# Nanobody substitutions against ribosomal protein bS16

The target was small ribosomal subunit protein bS16 from Xylella fastidiosa.

Target sequence: MVKIRLTRGGAKKRPFYQIIVTDSRNKRDGRNIERVGHYNPVAQGAESRVVLNMARVEHWVRNGAQLTDKVRSLLKEVSKTQATAA

Starting nanobody, numbered sequentially along the chain: QGQLVESGGGLVQPGGSLRLSCADAGDTSSGSFMAWYRQAPGKERELVARIIILGSTYYADFVKGRFTISRDNAKSTLYLQMNSLKPEDTAMYYCARERYIPHRIITAYWGQGTRVTVSA

All structures and binding effects described here were computed, not measured.

## Round 1: Phe33Pro

Proline replaced the binder's Phe33, a CDR1 residue that rested against target Met54 and Val78. The predicted result was a loss of binding. The variant could not be placed reliably on the target. Proline probably gave up the ring's hydrophobic contact and may also have strained the backbone.

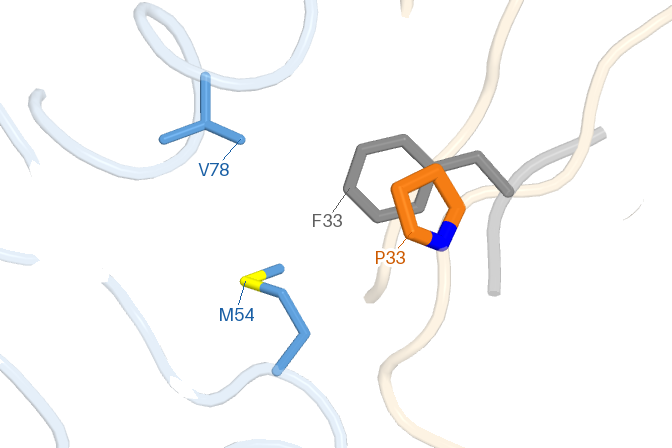
Phe33Pro beside target Met54 and Val78, with the old side chain gray, the new one orange and target residues blue. Dashes in these pictures mark polar contacts in a single prediction; some don't hold up in repeat predictions, and the text doesn't count them.

## Round 2: Tyr100Arg

In CDR3, arginine replaced Tyr100, which hydrogen-bonded to the backbone of target Val50 and lay against target Leu52, Met54 and Val78. The variant's computed affinity was lower than that of the starting design. No dependable binding geometry emerged, though a charged group would plausibly sit poorly among these nonpolar side chains.

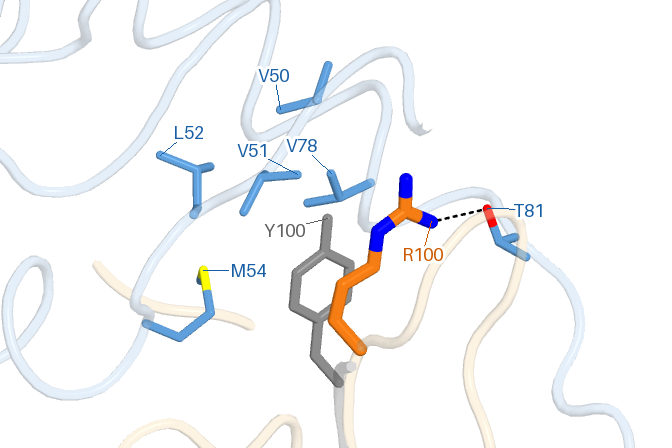
Tyr100Arg with target Val50, Val51, Leu52, Met54, Val78 and Thr81.

## Round 3: Ser56Ile

Ser56 in CDR2, which only grazed target Lys76 and Ser79, became isoleucine. Predicted binding was much higher, and this variant became the working design. Ile56 settled against target Leu75 and Lys76, while binder Tyr100 gained a hydrogen bond to the backbone of target Leu52. The larger, nonpolar side chain likely covered helix surface that serine had left exposed.

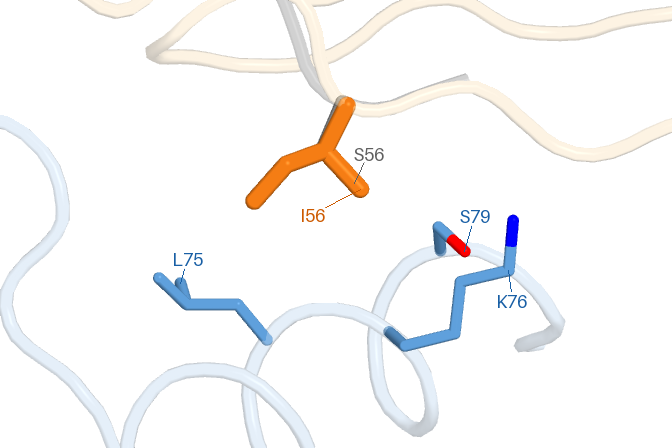
Ser56Ile with target Leu75, Lys76 and Ser79.

## Round 4: Thr57Asp

Aspartate replaced CDR2's Thr57, whose backbone hydrogen-bonded to target Lys76. Relative to the working design, the variant was expected to bind worse. The backbone bond survived and binder Ile52 gained contact with target Leu75, but binder Tyr100 lost both its hydrogen bond and its packing with target Leu52. The local contacts did not explain the decline.

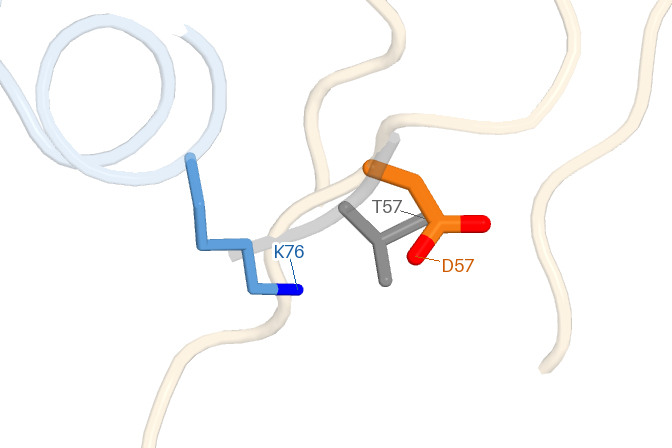
Thr57Asp with target Lys76.

## Round 5: Ile53Leu

Ile53 in CDR2, nestled among target Met54, Val57, Glu58 and Leu75, became leucine. The modelled result was weaker binding. Leu53 kept only target Met54 and Val57, although binder Ile52 picked up target Leu75 and binder Leu54 reached target Leu67. As the two isomers are similarly hydrophobic, the position of the branch probably mattered.

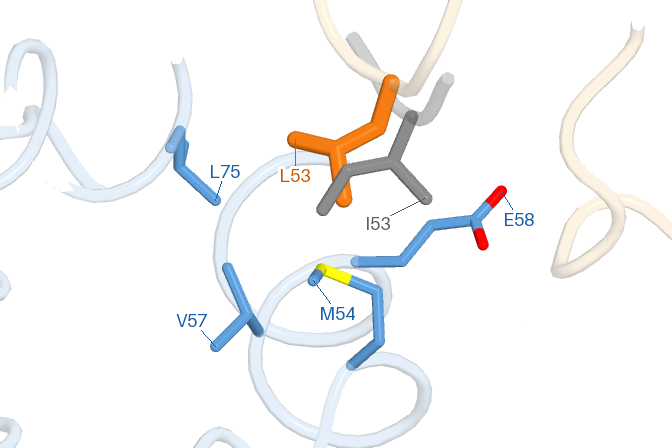
Ile53Leu with target Met54, Val57, Glu58 and Leu75.

## Round 6: His103Gly

Glycine replaced His103 in CDR3, which leaned on target Ser48 and hydrogen-bonded to it. Predicted affinity was higher than that of the working design, so the substitution was carried forward. Gly103 merely brushed target Ser48, Val50 and Val51, leaving the gain unexplained by contacts. Glycine may have let the loop turn with less strain.

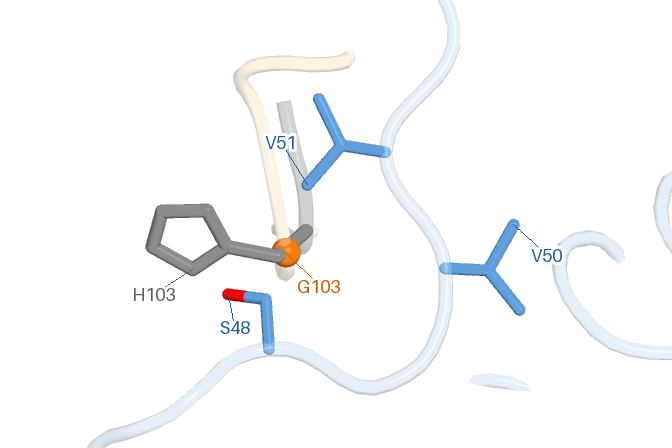
His103Gly with target Ser48, Val50 and Val51.

## Round 7: Thr57Ile

The binder's Thr57, linked through its backbone to target Lys76, became isoleucine. Computed binding held about steady, and threonine stayed. Ile57 made the same hydrogen bond, which needs no particular side chain. Isoleucine may have been tolerated better than aspartate because, like threonine, it is uncharged and beta-branched.

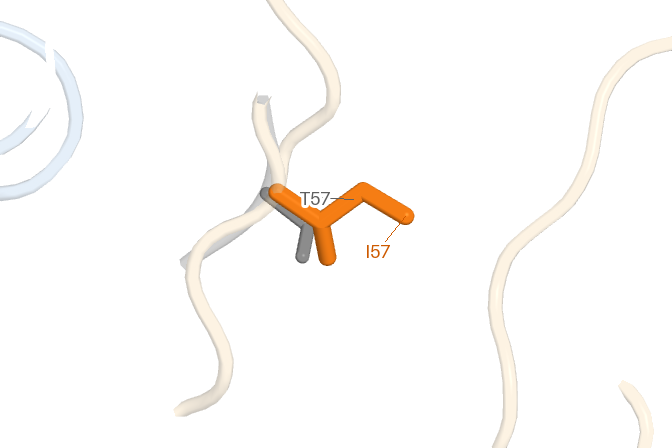
Thr57Ile, with no target residue near enough to be drawn.

## Round 8: Ile53Tyr

Tyrosine replaced the binder's Ile53, which touched target Met54, Val57, Glu58 and Leu75. Relative to the working design, the variant was predicted to bind far worse. Tyr53 retained only target Glu58. Binder Leu54 lost contact with that glutamate, and binder Tyr100 lost its bond to the backbone of target Val50. The ring was probably too bulky for this site.

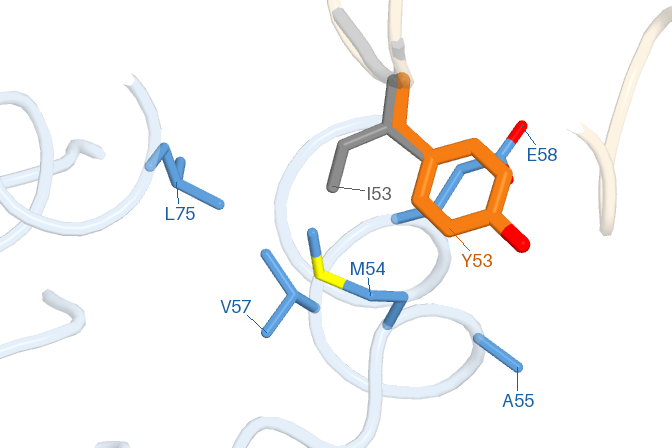
Ile53Tyr with target Met54, Ala55, Val57, Glu58 and Leu75.

## Round 9: Ile53Leu

Leucine again replaced the binder's Ile53, which had the same partners as before, this time in a design carrying Gly103. The predicted result was a loss of binding. Leu53 held target Met54, Val57 and Glu58 but missed Leu75, while binder Leu54 traded target Glu58 for Leu67. Every substitution at position 53 lost its contact with target Leu75, suggesting that isoleucine's shape suited bridging the two helices.

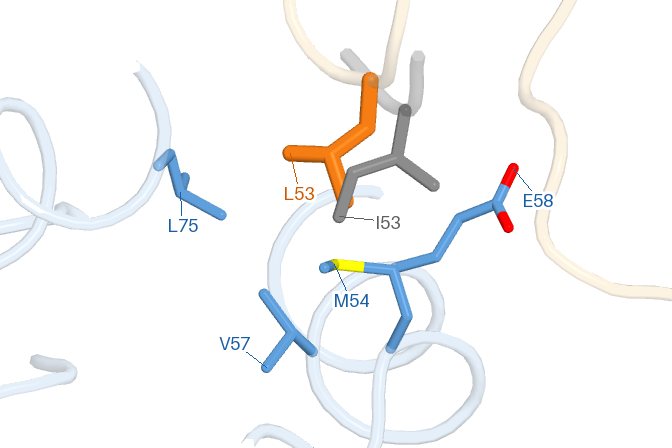
Ile53Leu among target Met54, Val57, Glu58 and Leu75.

## Round 10: Leu54Gly

CDR2's Leu54, which lay against target Glu58 and Val61, became glycine. Modelled affinity was lower than that of the working design. Gly54 only skimmed target Val61 and Arg72, and binder Tyr100 lost its bond to the backbone of target Leu52. Removing the side chain likely uncovered a nonpolar part of the helix.

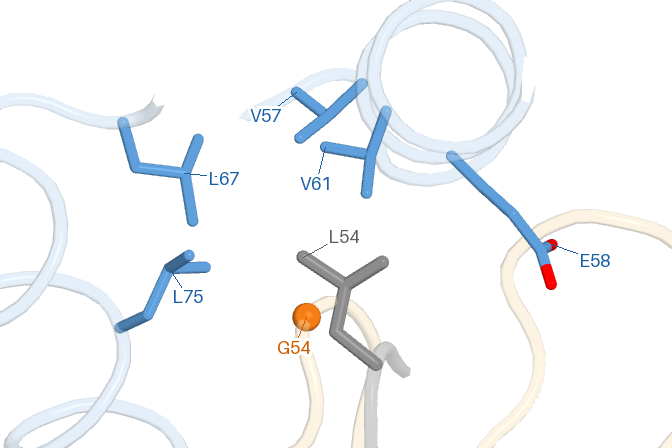
Leu54Gly with target Val57, Glu58, Val61, Leu67 and Leu75.

## Round 11: Ile105Phe

Phenylalanine replaced CDR3's Ile105, which touched target Thr81 and Ala83 and paired backbone to backbone with target Thr84. Predicted binding was much lower. Phe105 kept those interactions and added target Val78 and Ser79, and binder Ile52 reached target Met54. However, binder Phe33, Arg50 and Leu54 lost their packing against target Val78, Ser79 and Glu58, respectively. The ring seemed to win its contacts by displacing other binder residues.

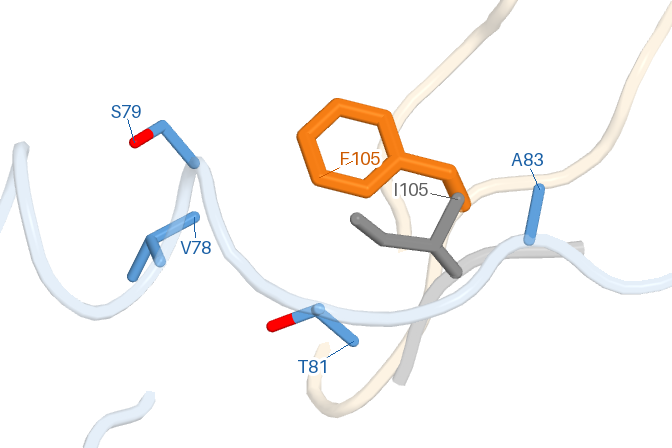
Ile105Phe with target Val78, Ser79, Thr81 and Ala83.

## Round 12: Pro102Gly

Pro102 in CDR3, which rested on target Val51, became glycine. The variant was expected to bind better than the working design and took its place. Gly102 exchanged that packing for a backbone hydrogen bond to target Ser48, while binder Tyr100 lost its bond to the backbone of target Leu52. Without the proline ring, the loop may have been freer to turn its backbone toward the serine.

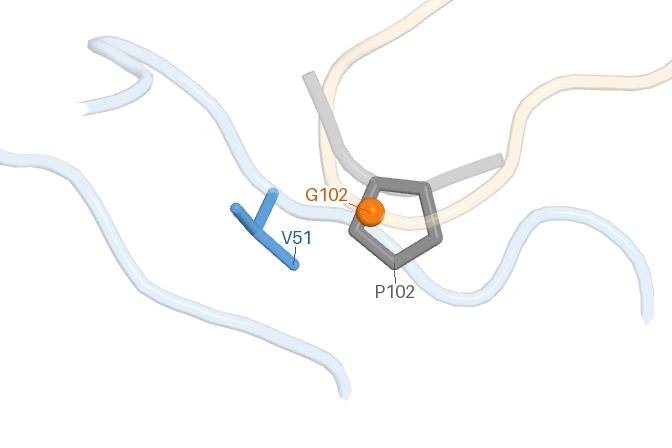
Pro102Gly with target Val51.

## Round 13: Ala108Asp

Aspartate replaced CDR3's Ala108, which had no lasting contact with the target. The computed result was essentially no change in binding, and alanine was retained. Asp108 found no consistent partner either, so its charge probably lay outside the interface.

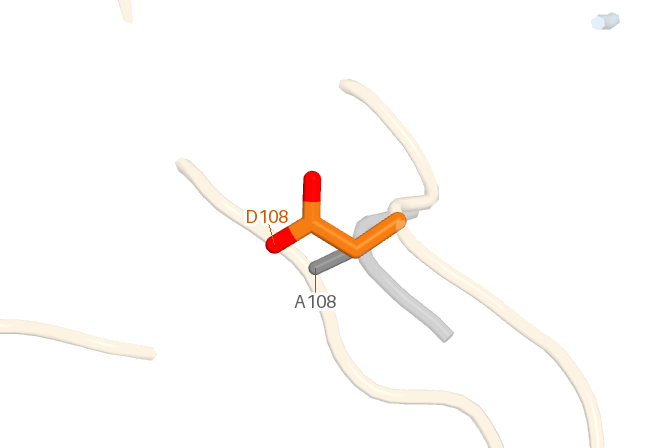
Ala108Asp, with no target residue close enough to show.

## Round 14: Ile56Asn

The binder's Ile56, seated against target Leu75 and Lys76, became asparagine. Predicted affinity fell below that of the working design. Asn56 scarcely reached target Leu75, and binder Ser30 lost its hydrogen bond to target Glu58. With both serine and asparagine trailing isoleucine, this position appeared to favor nonpolar bulk.

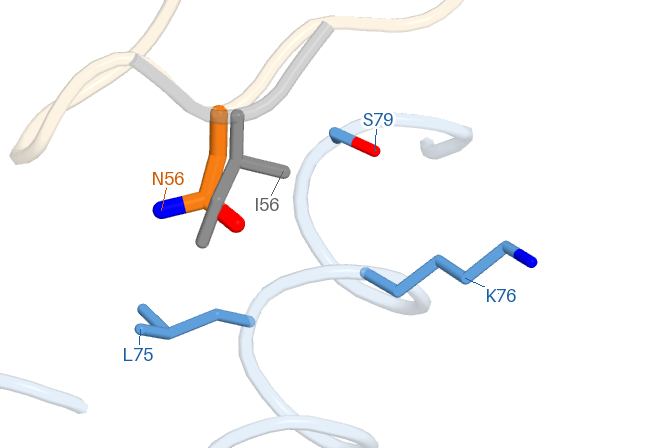
Ile56Asn with target Leu75, Lys76 and Ser79.

## Round 15: Arg50Glu

Glutamate replaced CDR2's Arg50, which lay against target Ser79 and hydrogen-bonded to the backbones of target Ser79 and Thr81. Computed binding was much lower. The variant's placement on the target was too uncertain to assign contacts. Arginine can donate hydrogen bonds to carbonyl oxygens at the end of a helix, whereas glutamate would probably be repelled there.

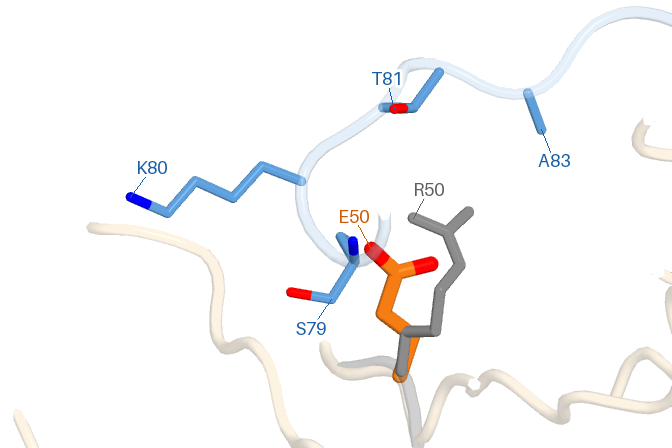
Arg50Glu overlaid on the working design's pose, with target Ser79, Lys80, Thr81 and Ala83.

## Round 16: Arg50Gln

The binder's Arg50, with its bonds to the backbones of target Ser79 and Thr81, next became glutamine. Relative to the working design, the variant was predicted to bind far worse. Gln50 made only glancing contact with target Ser79. Binder Leu47 gained target Gln82, but binder Ile52 lost target Leu75, and binder Ile56 and Thr57 lost their hold on target Lys76. Since a neutral residue also fared badly, arginine's reach, positive charge or both probably mattered.

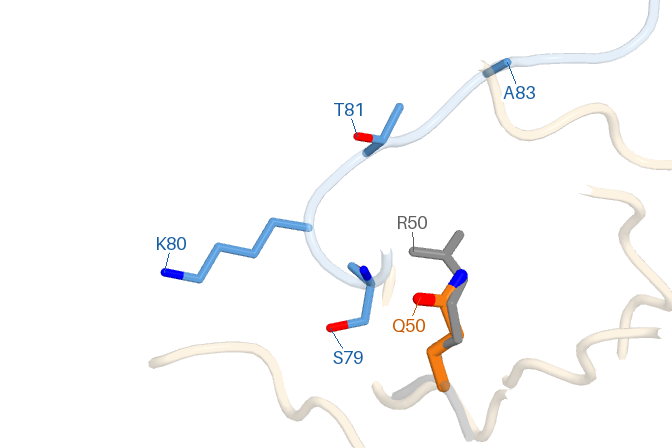
Arg50Gln with target Ser79, Lys80, Thr81 and Ala83.

## Round 17: Tyr100Phe

Phenylalanine replaced the binder's Tyr100, which hydrogen-bonded to the backbone of target Val50 and touched target Val51, Leu52, Met54 and Val78. The predicted result was about the same binding, and tyrosine stayed. Phe100 lost the hydrogen bond but kept all the packing. Together with the arginine result, this suggested that the ring mattered more than the hydroxyl.

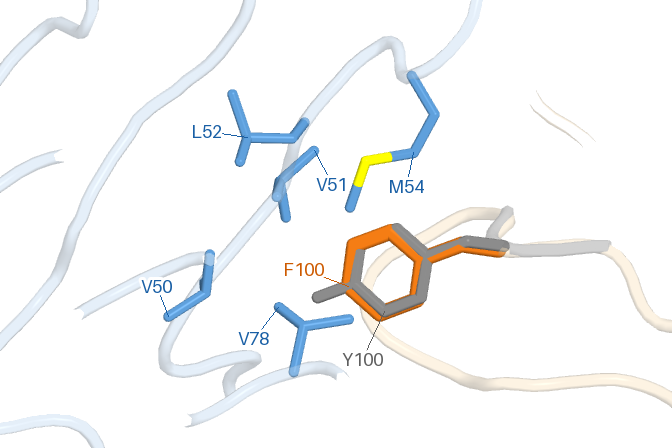
Tyr100Phe with target Val50, Val51, Leu52, Met54 and Val78.

## The resulting design

The best design carried Ser56Ile, Pro102Gly and His103Gly. It was predicted to bind far better than the starting nanobody, and its interface was modelled with confidence.

Final sequence: QGQLVESGGGLVQPGGSLRLSCADAGDTSSGSFMAWYRQAPGKERELVARIIILGITYYADFVKGRFTISRDNAKSTLYLQMNSLKPEDTAMYYCARERYIGGRIITAYWGQGTRVTVSA

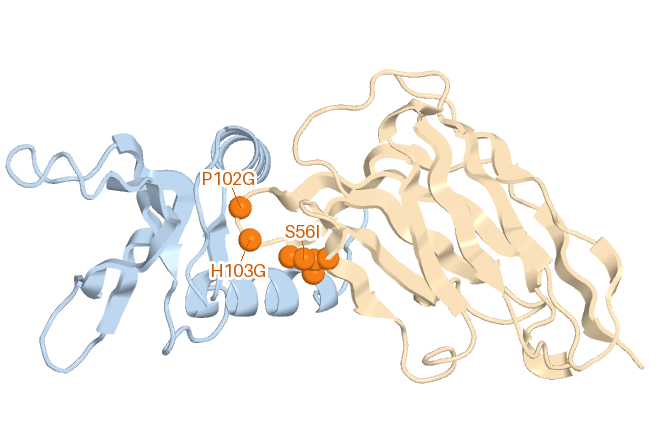
The whole complex, with the target pale blue, the binder pale orange and the Ser56Ile, Pro102Gly and His103Gly sites as orange spheres.

## What the predictions favored

The predictions favored well-fitted nonpolar side chains against the target's helices. On the binder, that meant isoleucine at 53 to span target Met54 and Leu75, leucine at 54 over target Val61, and isoleucine at 56 against target Leu75 and Lys76. Aromatic rings at binder positions 33 and 100 covered target Met54 and Val78, with tyrosine or phenylalanine serving at 100.

The clearest polar preference was for binder Arg50, bonded to the backbones of target Ser79 and Thr81. In CDR3, glycine was favored at 102 and 103, near target Ser48. The final model also had binder Ser30 and Gly31 bonding to target Glu58, and binder Ile105 and Thr107 pairing with the backbone of target Thr84, though no round isolated those bonds.

The changes to avoid on the binder, by these predictions, were proline at 33, glutamate or glutamine at 50, leucine at 53, glycine at 54, small polar residues at 56, aspartate at 57, arginine at 100, and aromatic bulk at 53 or 105, even where it added contacts.